A largely greasy surface offers a binder plenty to bury but few polar groups to fix its orientation. That was the problem posed by this site on an ABM domain-containing protein from Streptomyces, where helices and strands brought together phenylalanines, leucines, alanines and prolines, with one charged arginine among them. The binder was a nanobody (VHH). Every structure and binding effect described here was predicted by computation, not measured.

Target sequence: MPLPETNDAGRGSVMFVNRFTLSGSAEDFEAAFAGTAEFLCRRPGFRWHTLLVPAETGHRAAGTRPQYVNVAVWDDEASFRAALAHPNFPAHAAALRALSTSEPALYRHRQVRVAPDVPAPSGPGGWSV

Starting nanobody: QVQLVETGGGLVQPGGSLRLSCTASGFTFSDYYMNWVRQAPGKGLEWLSLIQNKGGYPSYADSVKGRFTISRDNAKNTLYLQMNSLQPDDTAVYFCAREDHKDPLQLWNVEYHWGQGTQVTVSS

Computed backbone of the complex, before any changes:
Amino acid sequence: MPLPETNDAGRGSVMFVNRFTLSGSAEDFEAAFAGTAEFLCRRPGFRWHTLLVPAETGHRAAGTRPQYVNVAVWDDEASFRAALAHPNFPAHAAALRALSTSEPALYRHRQVRVAPDVPAPSGPGGWSV
Amino acid sequence: QVQLVETGGGLVQPGGSLRLSCTASGFTFSDYYMNWVRQAPGKGLEWLSLIQNKGGYPSYADSVKGRFTISRDNAKNTLYLQMNSLQPDDTAVYFCAREDHKDPLQLWNVEYHWGQGTQVTVSS
């Protein structure tokens, strides 16, 4: 069964998701990741990224290795792949591999929803919420 | 069958130099990116340097930039690391490592094929 078409809000852009499991310290990983992110954010087609940690709950169990997820949005797959083909990218990747293992994957949007506009309330104080 | 054998380690005084070699066999050496990585006693792995398959774009960790030089001779299936101005903090087992990847997306999490390592000890 074919997947539905992406709506116009998500057309063309791609989302890169990479889940890291650390073997080194979180401090060293964040420093290396910051260097990698600084390099990538200057490549043509980069839109934004965020480095995520698990929300609190259960994840503080003793012996659990730190995990991070990077989510990055690029203009298109070609821009993303050109960034990875840049001669300086392999060294950034190597620095992260010394500190972690990861599960990289590139995604296209299938469905995108945004909250509908909510009109400002009418009334004496209704212009703020 | 893939083999990577490091040589050239040893004991050296601070400020000294060593040249490590890594001889490769069992694969087409010139098809692969090669790395140097070290492990100091009681510490995790530290990536040091990368050279691409044709010898271009050498890259270095900040901790060794300016002191270490990576090179390769594809005709001899050999990777090199020239280490100058060695300091006690450079004491470690040094490994060469082949990157096992087929496209750039895999660079985030390649499998390495490791050598056996060679000990470098810098002490007065």
């Amino acid at each position: 069964m074919p997947l539905p078409e992406t709506n116009d809000a998500g057309r063309g852009s791609v989302m890169f998701v990479n889940r890291f499991t650390l073997s080194g310290s979180a401090e060293d990983f964040e420093a290396a990741f910051a260097g990698t992110a600084e390099f990538l954010c200057r490549r043509p087609g980069f839109r934004w990224h965020t480095l995520l940690v698990p929300a609190e709950t259960g994840h503080r169990a003793a012996g659990t290795r730190p995990q991070y997820v990077n989510v990055a949005v690029w203009d298109d797959e070609a821009s993303f792949r050109a960034a990875l083909a840049h001669p300086n990218f392999p060294a950034h990747a190597a620095a992260l591999r010394a500190l972690s293992t990861s599960e990289p994957a590139l995604y296209r949007h299938r469905q995108v929803r945004v909250a509908p506009d909510v009109p400002a309330p009418s009334g004496p104080g209704g212009w703020s919420v | 069958q893939v083999q990577l054998v490091e040589t050239g380690g040893g004991l050296v005084q601070p400020g000294g130099s060593l040249r490590l070699s890594c001889t490769a066999s069992g694969f087409t050496f010139s098809d692969y990116y090669m790395n140097w990585v070290r492990q100091a006693p009681g510490k995790g792995l530290e990536w040091l340097s990368l050279i691409q398959n044709k010898g271009g774009y050498p890259s270095y960790a900040d901790s060794v930039k300016g002191r270490f030089t990576i090179s390769r001779d594809n005709a001899k299936n050999t990777l090199y690391l020239q280490m100058n101005s060695l300091q006690p903090d450079d004491t470690a087992v040094y490994f060469c490592a082949r990157e096992d990847h087929k496209d750039p997306l895999q660079l985030w999490n390649v499998e390495y094929h490791w050598g056996q390592g060679t000990q470098v000890t810098v002490s007065s």

Residues are numbered sequentially along each chain, not by an antibody scheme. At the outset, the nanobody's CDR3 laid L105, L107 and W108 against the target's hydrophobic side chains and gathered E99, V110 and Y112 around target R97. Residues from CDR1, CDR2 and the framework covered the target from P87 to A95. Each variant was compared with the parent sequence, meaning the best design up to that point.

The CDR3 edit V110Y was predicted to be severely damaging. The valine had rested against target R97, and with tyrosine there the nanobody could not be placed reliably. A large ring probably did not fit beside the arginine.

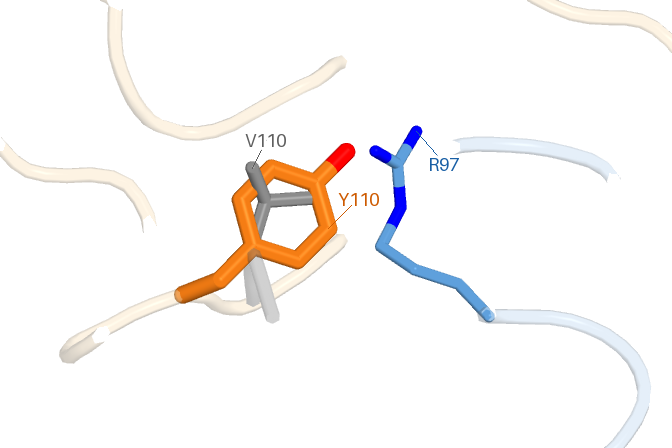
V110Y laid onto the parent's pose near target R97, with the old side chain in gray, the new one in orange and the target in blue. Only one of the repeated predictions is pictured each time, with dashes for its possible hydrogen bonds; the text goes by what most predictions agree on, which may be fewer bonds.

With L50M, in CDR2, computed binding went down. Methionine touched target P90 and A91 just as leucine had, so the contacts did not explain the loss. Its more flexible chain may have been costlier to hold still.

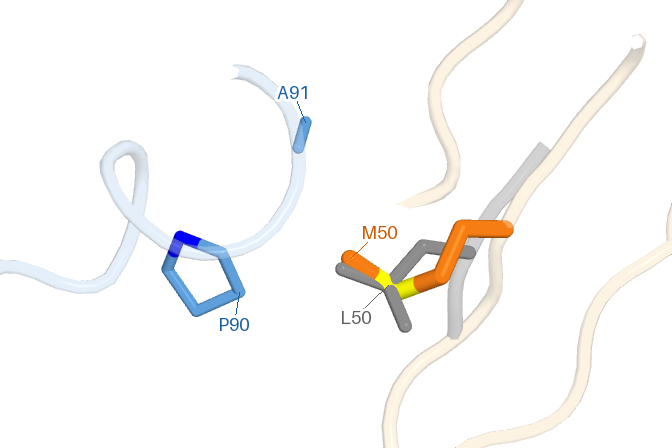
L50M beside target P90 and A91.

L107W, in CDR3, came out far behind in the prediction. Leucine had lain against target F89 and P90 while its backbone hydrogen-bonded to target R97. No dependable complex emerged for the variant, suggesting that the bulky indole could not be housed without disturbing that arrangement.

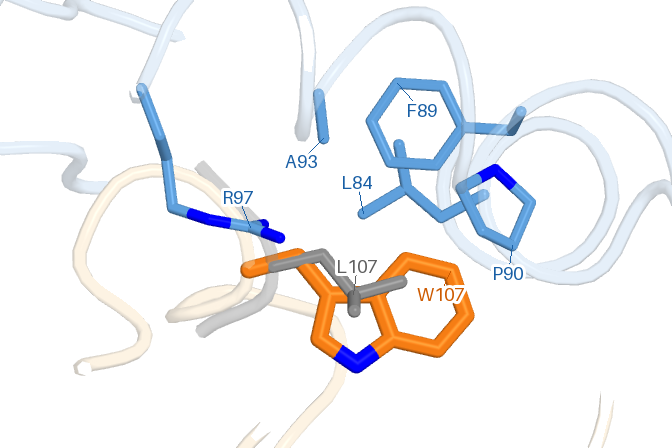
L107W among target L84, F89, P90, A93 and R97.

The CDR3 edit D103W was predicted to diminish binding sharply. Aspartate had only grazed target R81, yet the variant's binding mode became uncertain. So faint a contact hardly accounted for this, and the cause may have lain in the shape of the loop.

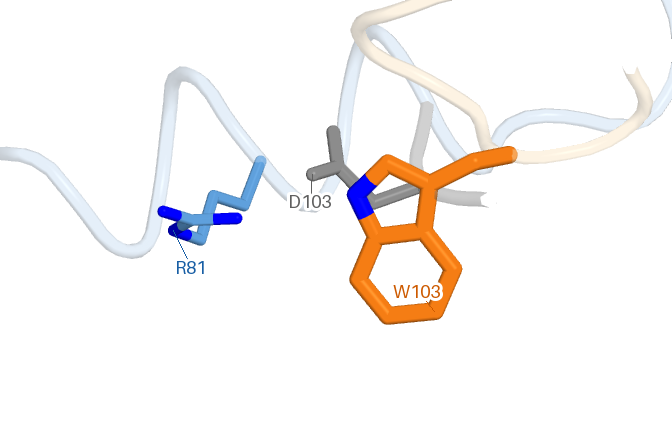
D103W near target R81.

E99G, also in CDR3, was expected to be a much weaker binder. Glutamate had formed a salt bridge with target R97, and the glycine variant found no convincing position on the target. Losing the charge pair was a likely cause, perhaps compounded by a looser backbone.

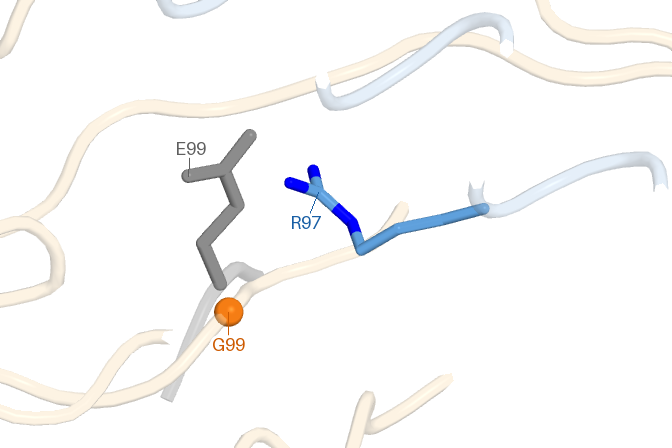
E99G laid onto the parent's pose, with target R97.

In CDR1, Y33K sent computed binding steeply down. The tyrosine ring had sat against target P90, whereas the lysine variant gave no trustworthy arrangement. Proline pairs well with an aromatic face, which a flexible, charged chain cannot supply.

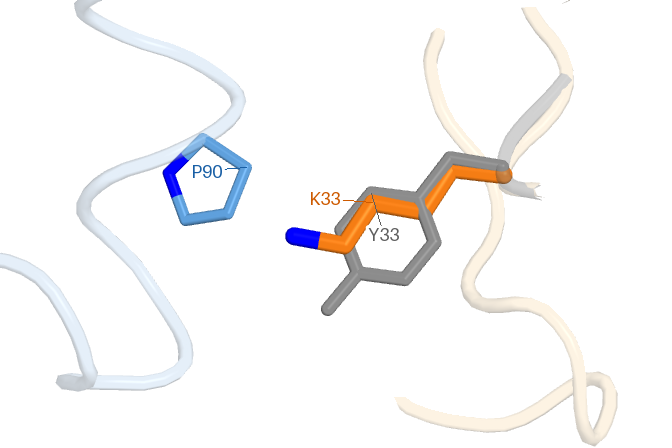
Y33K laid onto the parent's pose, with target P90.

The CDR3 edit Y112D was predicted to be highly damaging. Tyrosine had both leaned on target R97 and hydrogen-bonded to it, and its replacement left the complex ill defined. Although a negative charge might seem to suit an arginine, aspartate was probably too short to reproduce either interaction.

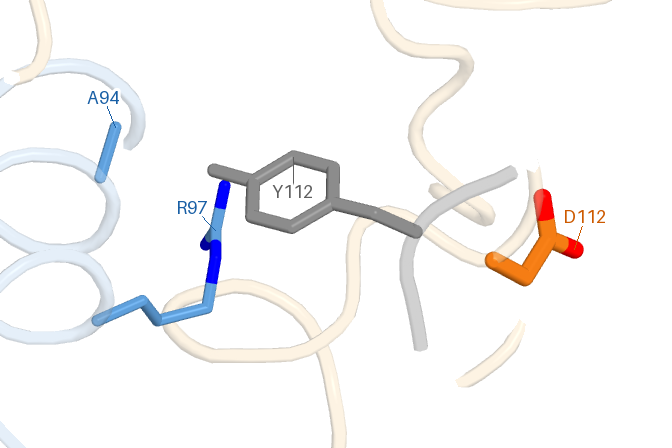
Y112D laid onto the parent's pose, with target A94 and R97.

Y33F was predicted to boost binding. Phenylalanine kept the contact with target P90 and gave up only a hydroxyl that had made no hydrogen bond to the target. Together with the lysine result, this suggested that the ring was the useful part, and that the hydroxyl may have been costly to strip of water. Y33F entered the parent sequence.

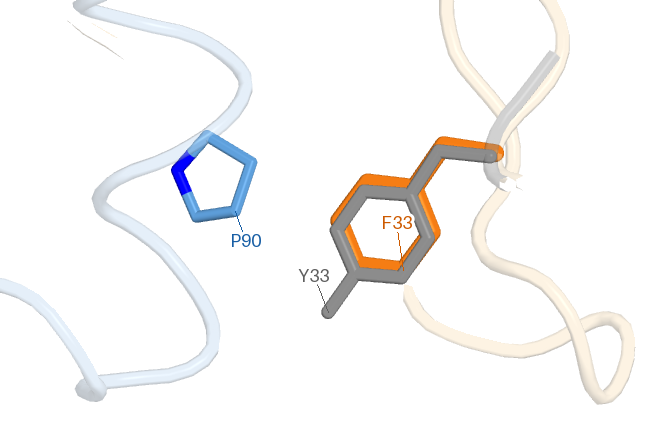
Y33F beside target P90.

Against this new parent, E99Q fell far behind in the prediction. The salt bridge to target R97 was no longer possible, and no reliable placement was found. Glutamine has nearly the size and shape of glutamate, so this comparison pointed to the charge itself.

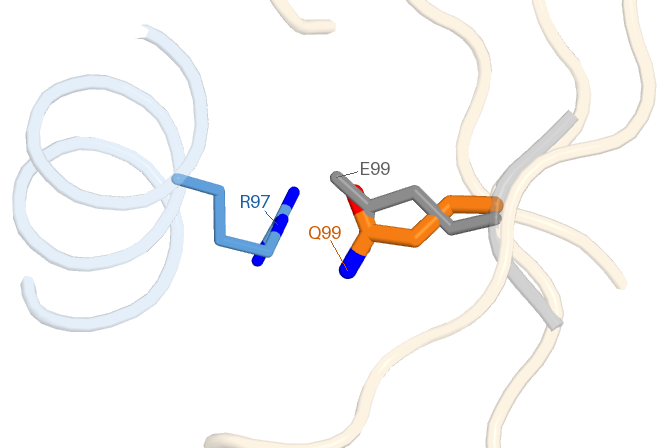
E99Q laid onto the parent's pose, with target R97.

E99Y was predicted to diminish binding greatly. A tyrosine can stack against arginine, but exchanging the salt bridge with target R97 for that possibility left the nanobody without a settled position. Small, similar-sized and aromatic replacements had all fared badly, consistent with a need for the carboxylate.

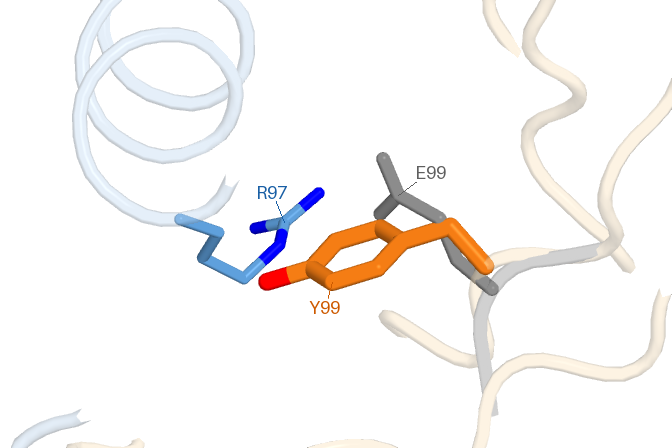
E99Y laid onto the parent's pose, with target R97.

The CDR3 variant W108F was expected to be a weaker binder. Tryptophan had reached target F16, F20, T36, L40, L84, F89, L96 and P104. Phenylalanine preserved the backbone hydrogen bond to target S102 but no longer met F20, T36 or L40, apparently leaving part of the pocket empty. Nearby, target P104 gained a contact with binder L105 and lost one with binder N109.

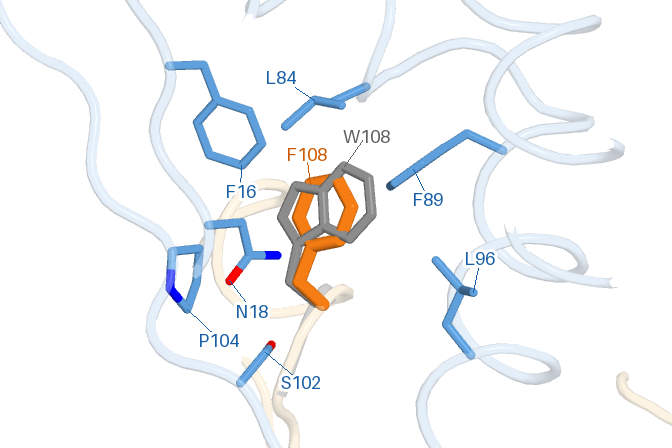
W108F among target F16, N18, L84, F89, L96, S102 and P104.

At the next position, N109Q drove computed binding far down. In this parent, asparagine simply touched target P104. Glutamine kept that contact and added a hydrogen bond to the backbone of target S102, so the contacts offered no explanation. The longer chain may have strained the loop, and an extra hydrogen bond need not be a net gain.

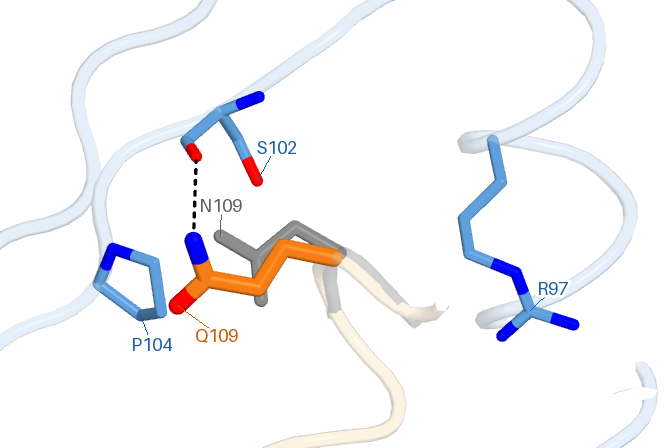
N109Q with target R97, S102 and P104.

V110A was predicted to be advantageous. Alanine still touched target R97, and binder E99 and Y112 now settled against that arginine too, while target A91 traded its contact with binder L50 for one with W47. Trimming the valine plausibly let its neighbors close around R97, a reading that also fitted the poor showing of tyrosine here. The parent sequence now carried Y33F/V110A.

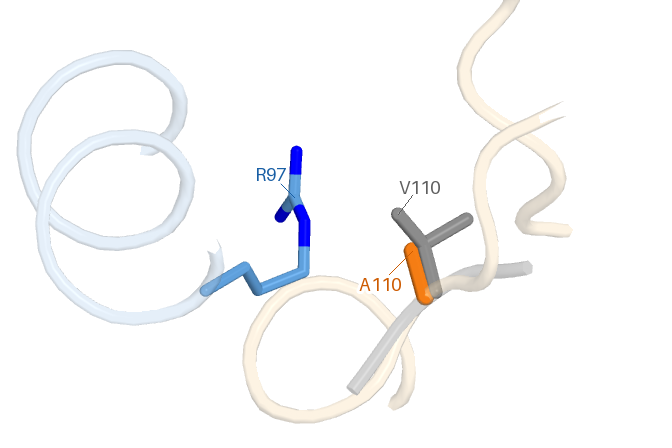
V110A beside target R97.

N109S came out behind in the prediction. Serine retained the contact with target P104, and two hydrogen bonds appeared elsewhere, between the backbone of binder A110 and target R97 and between binder Y112 and the backbone of target A94. These gains left the decline unexplained. With both a longer and a shorter polar residue trailing it, asparagine seemed to fit the loop best.

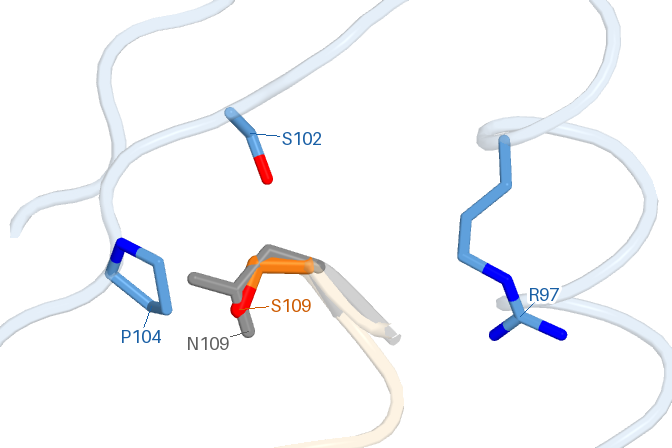
N109S with target R97, S102 and P104.

With F33L, computed binding dropped a long way. Phenylalanine had covered target P90, but the leucine variant could not be positioned with any certainty. Hydrophobicity alone therefore seemed insufficient, and the flat ring shared by tyrosine and phenylalanine was the likelier requirement.

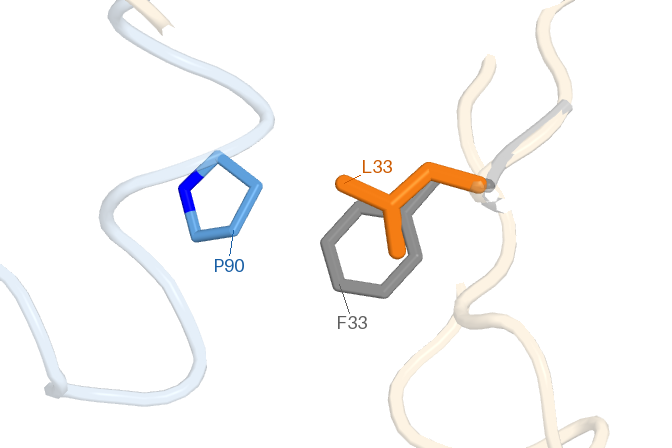
F33L beside target P90.

The CDR2 variant G55D was expected to be a stronger binder. Neither glycine nor aspartate made a lasting contact with the target, but nearby binder Y57 gained a hydrogen bond to target N88. The benefit was presumably indirect, perhaps because replacing a flexible glycine steadied the loop. G55D was kept in the parent sequence alongside Y33F/V110A.

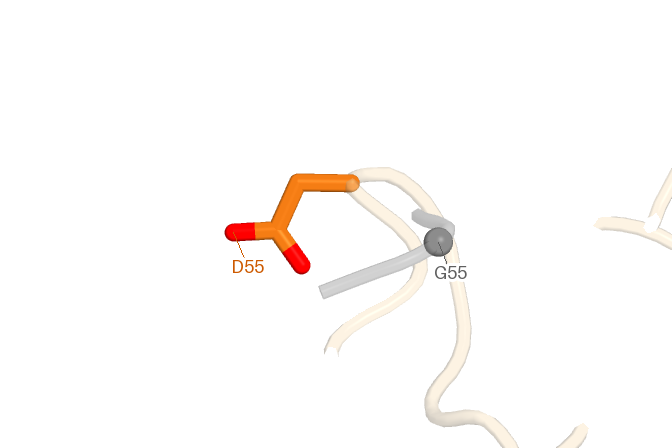
G55D, with no target residue close enough to be drawn.

A110N was predicted to be very damaging. Asparagine still touched target R97, but binder Y112 lost its hydrogen bond to that arginine and formed one with the backbone of target A94. Farther along the loop, binder W108 parted from target L84, and binder P104 from target A85. The larger, polar side chain appeared to shift CDR3, in keeping with limited room at this position.

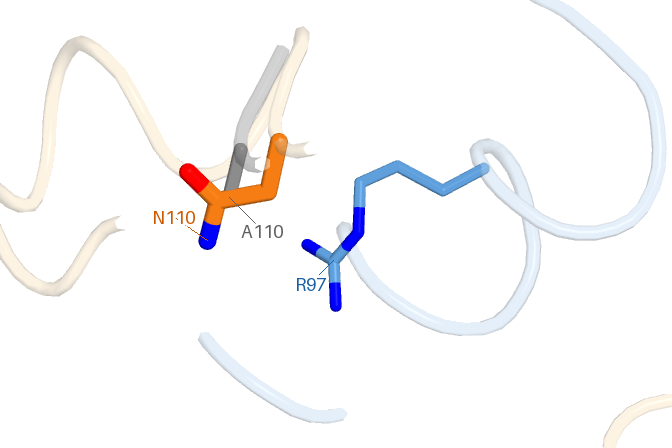
A110N beside target R97.

W108I lowered computed binding drastically. Of tryptophan's partners, isoleucine kept only target F16, L84, F89 and P104, and the backbone hydrogen bond to target S102 disappeared. Binder L105 also lost touch with target F16. New hydrogen bonds, from binder N109 to the backbone of target S102 and between the backbone of binder A110 and target R97, evidently did not compensate. The order of tryptophan, then phenylalanine, then isoleucine suggested that the pocket rewarded a large, flat side chain.

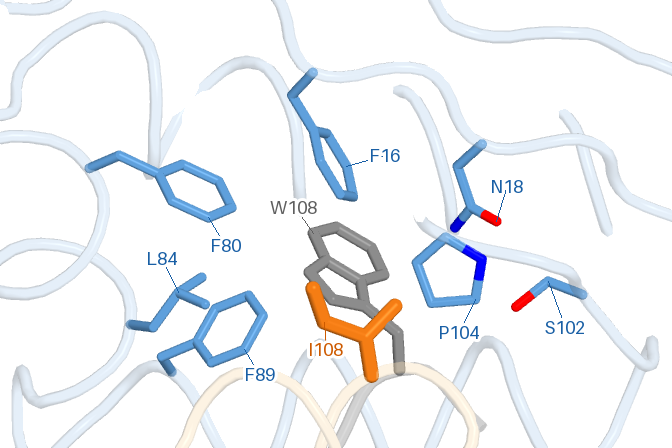
W108I among target F16, N18, F80, L84, F89, S102 and P104.

The best design overall was Y33F/G55D/V110A. It came out far ahead of the starting nanobody in the prediction, and its interface was modelled with confidence.

Final sequence: QVQLVETGGGLVQPGGSLRLSCTASGFTFSDYFMNWVRQAPGKGLEWLSLIQNKDGYPSYADSVKGRFTISRDNAKNTLYLQMNSLQPDDTAVYFCAREDHKDPLQLWNAEYHWGQGTQVTVSS

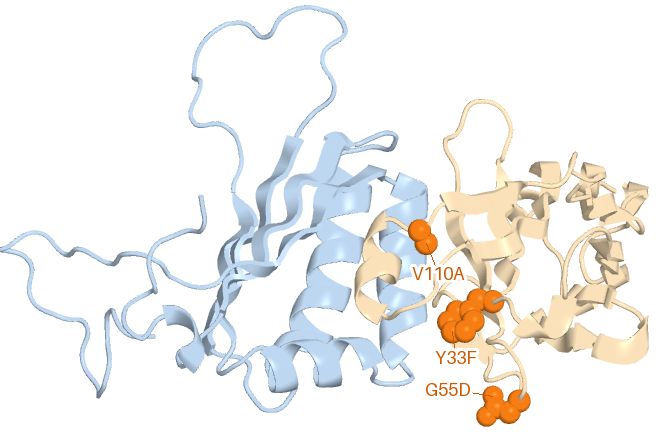
The whole final complex, with the target in pale blue, the binder in pale orange and the side chains of Y33F/G55D/V110A as orange spheres.

Taken together, the predictions favored a binder that filled the target's hydrophobic pocket with tryptophan at position 108, supported by leucine at 107 and asparagine at 109. Around target R97, they favored a negatively charged glutamate at binder position 99, a tyrosine at 112 and a small alanine at 110. Over target P90, they preferred an aromatic ring at binder position 33, phenylalanine above tyrosine, and leucine above methionine at 50. Away from direct contact, aspartate did better than glycine at 55.

The predictions argued against removing the binder's charge at 99, shrinking the side chain at 108, changing the length of the one at 109, giving up the rings at 33 or 112, or adding bulk at 103, 107 or 110. Extra hydrogen bonds were a poor guide on their own, since several variants gained them while computed binding went down.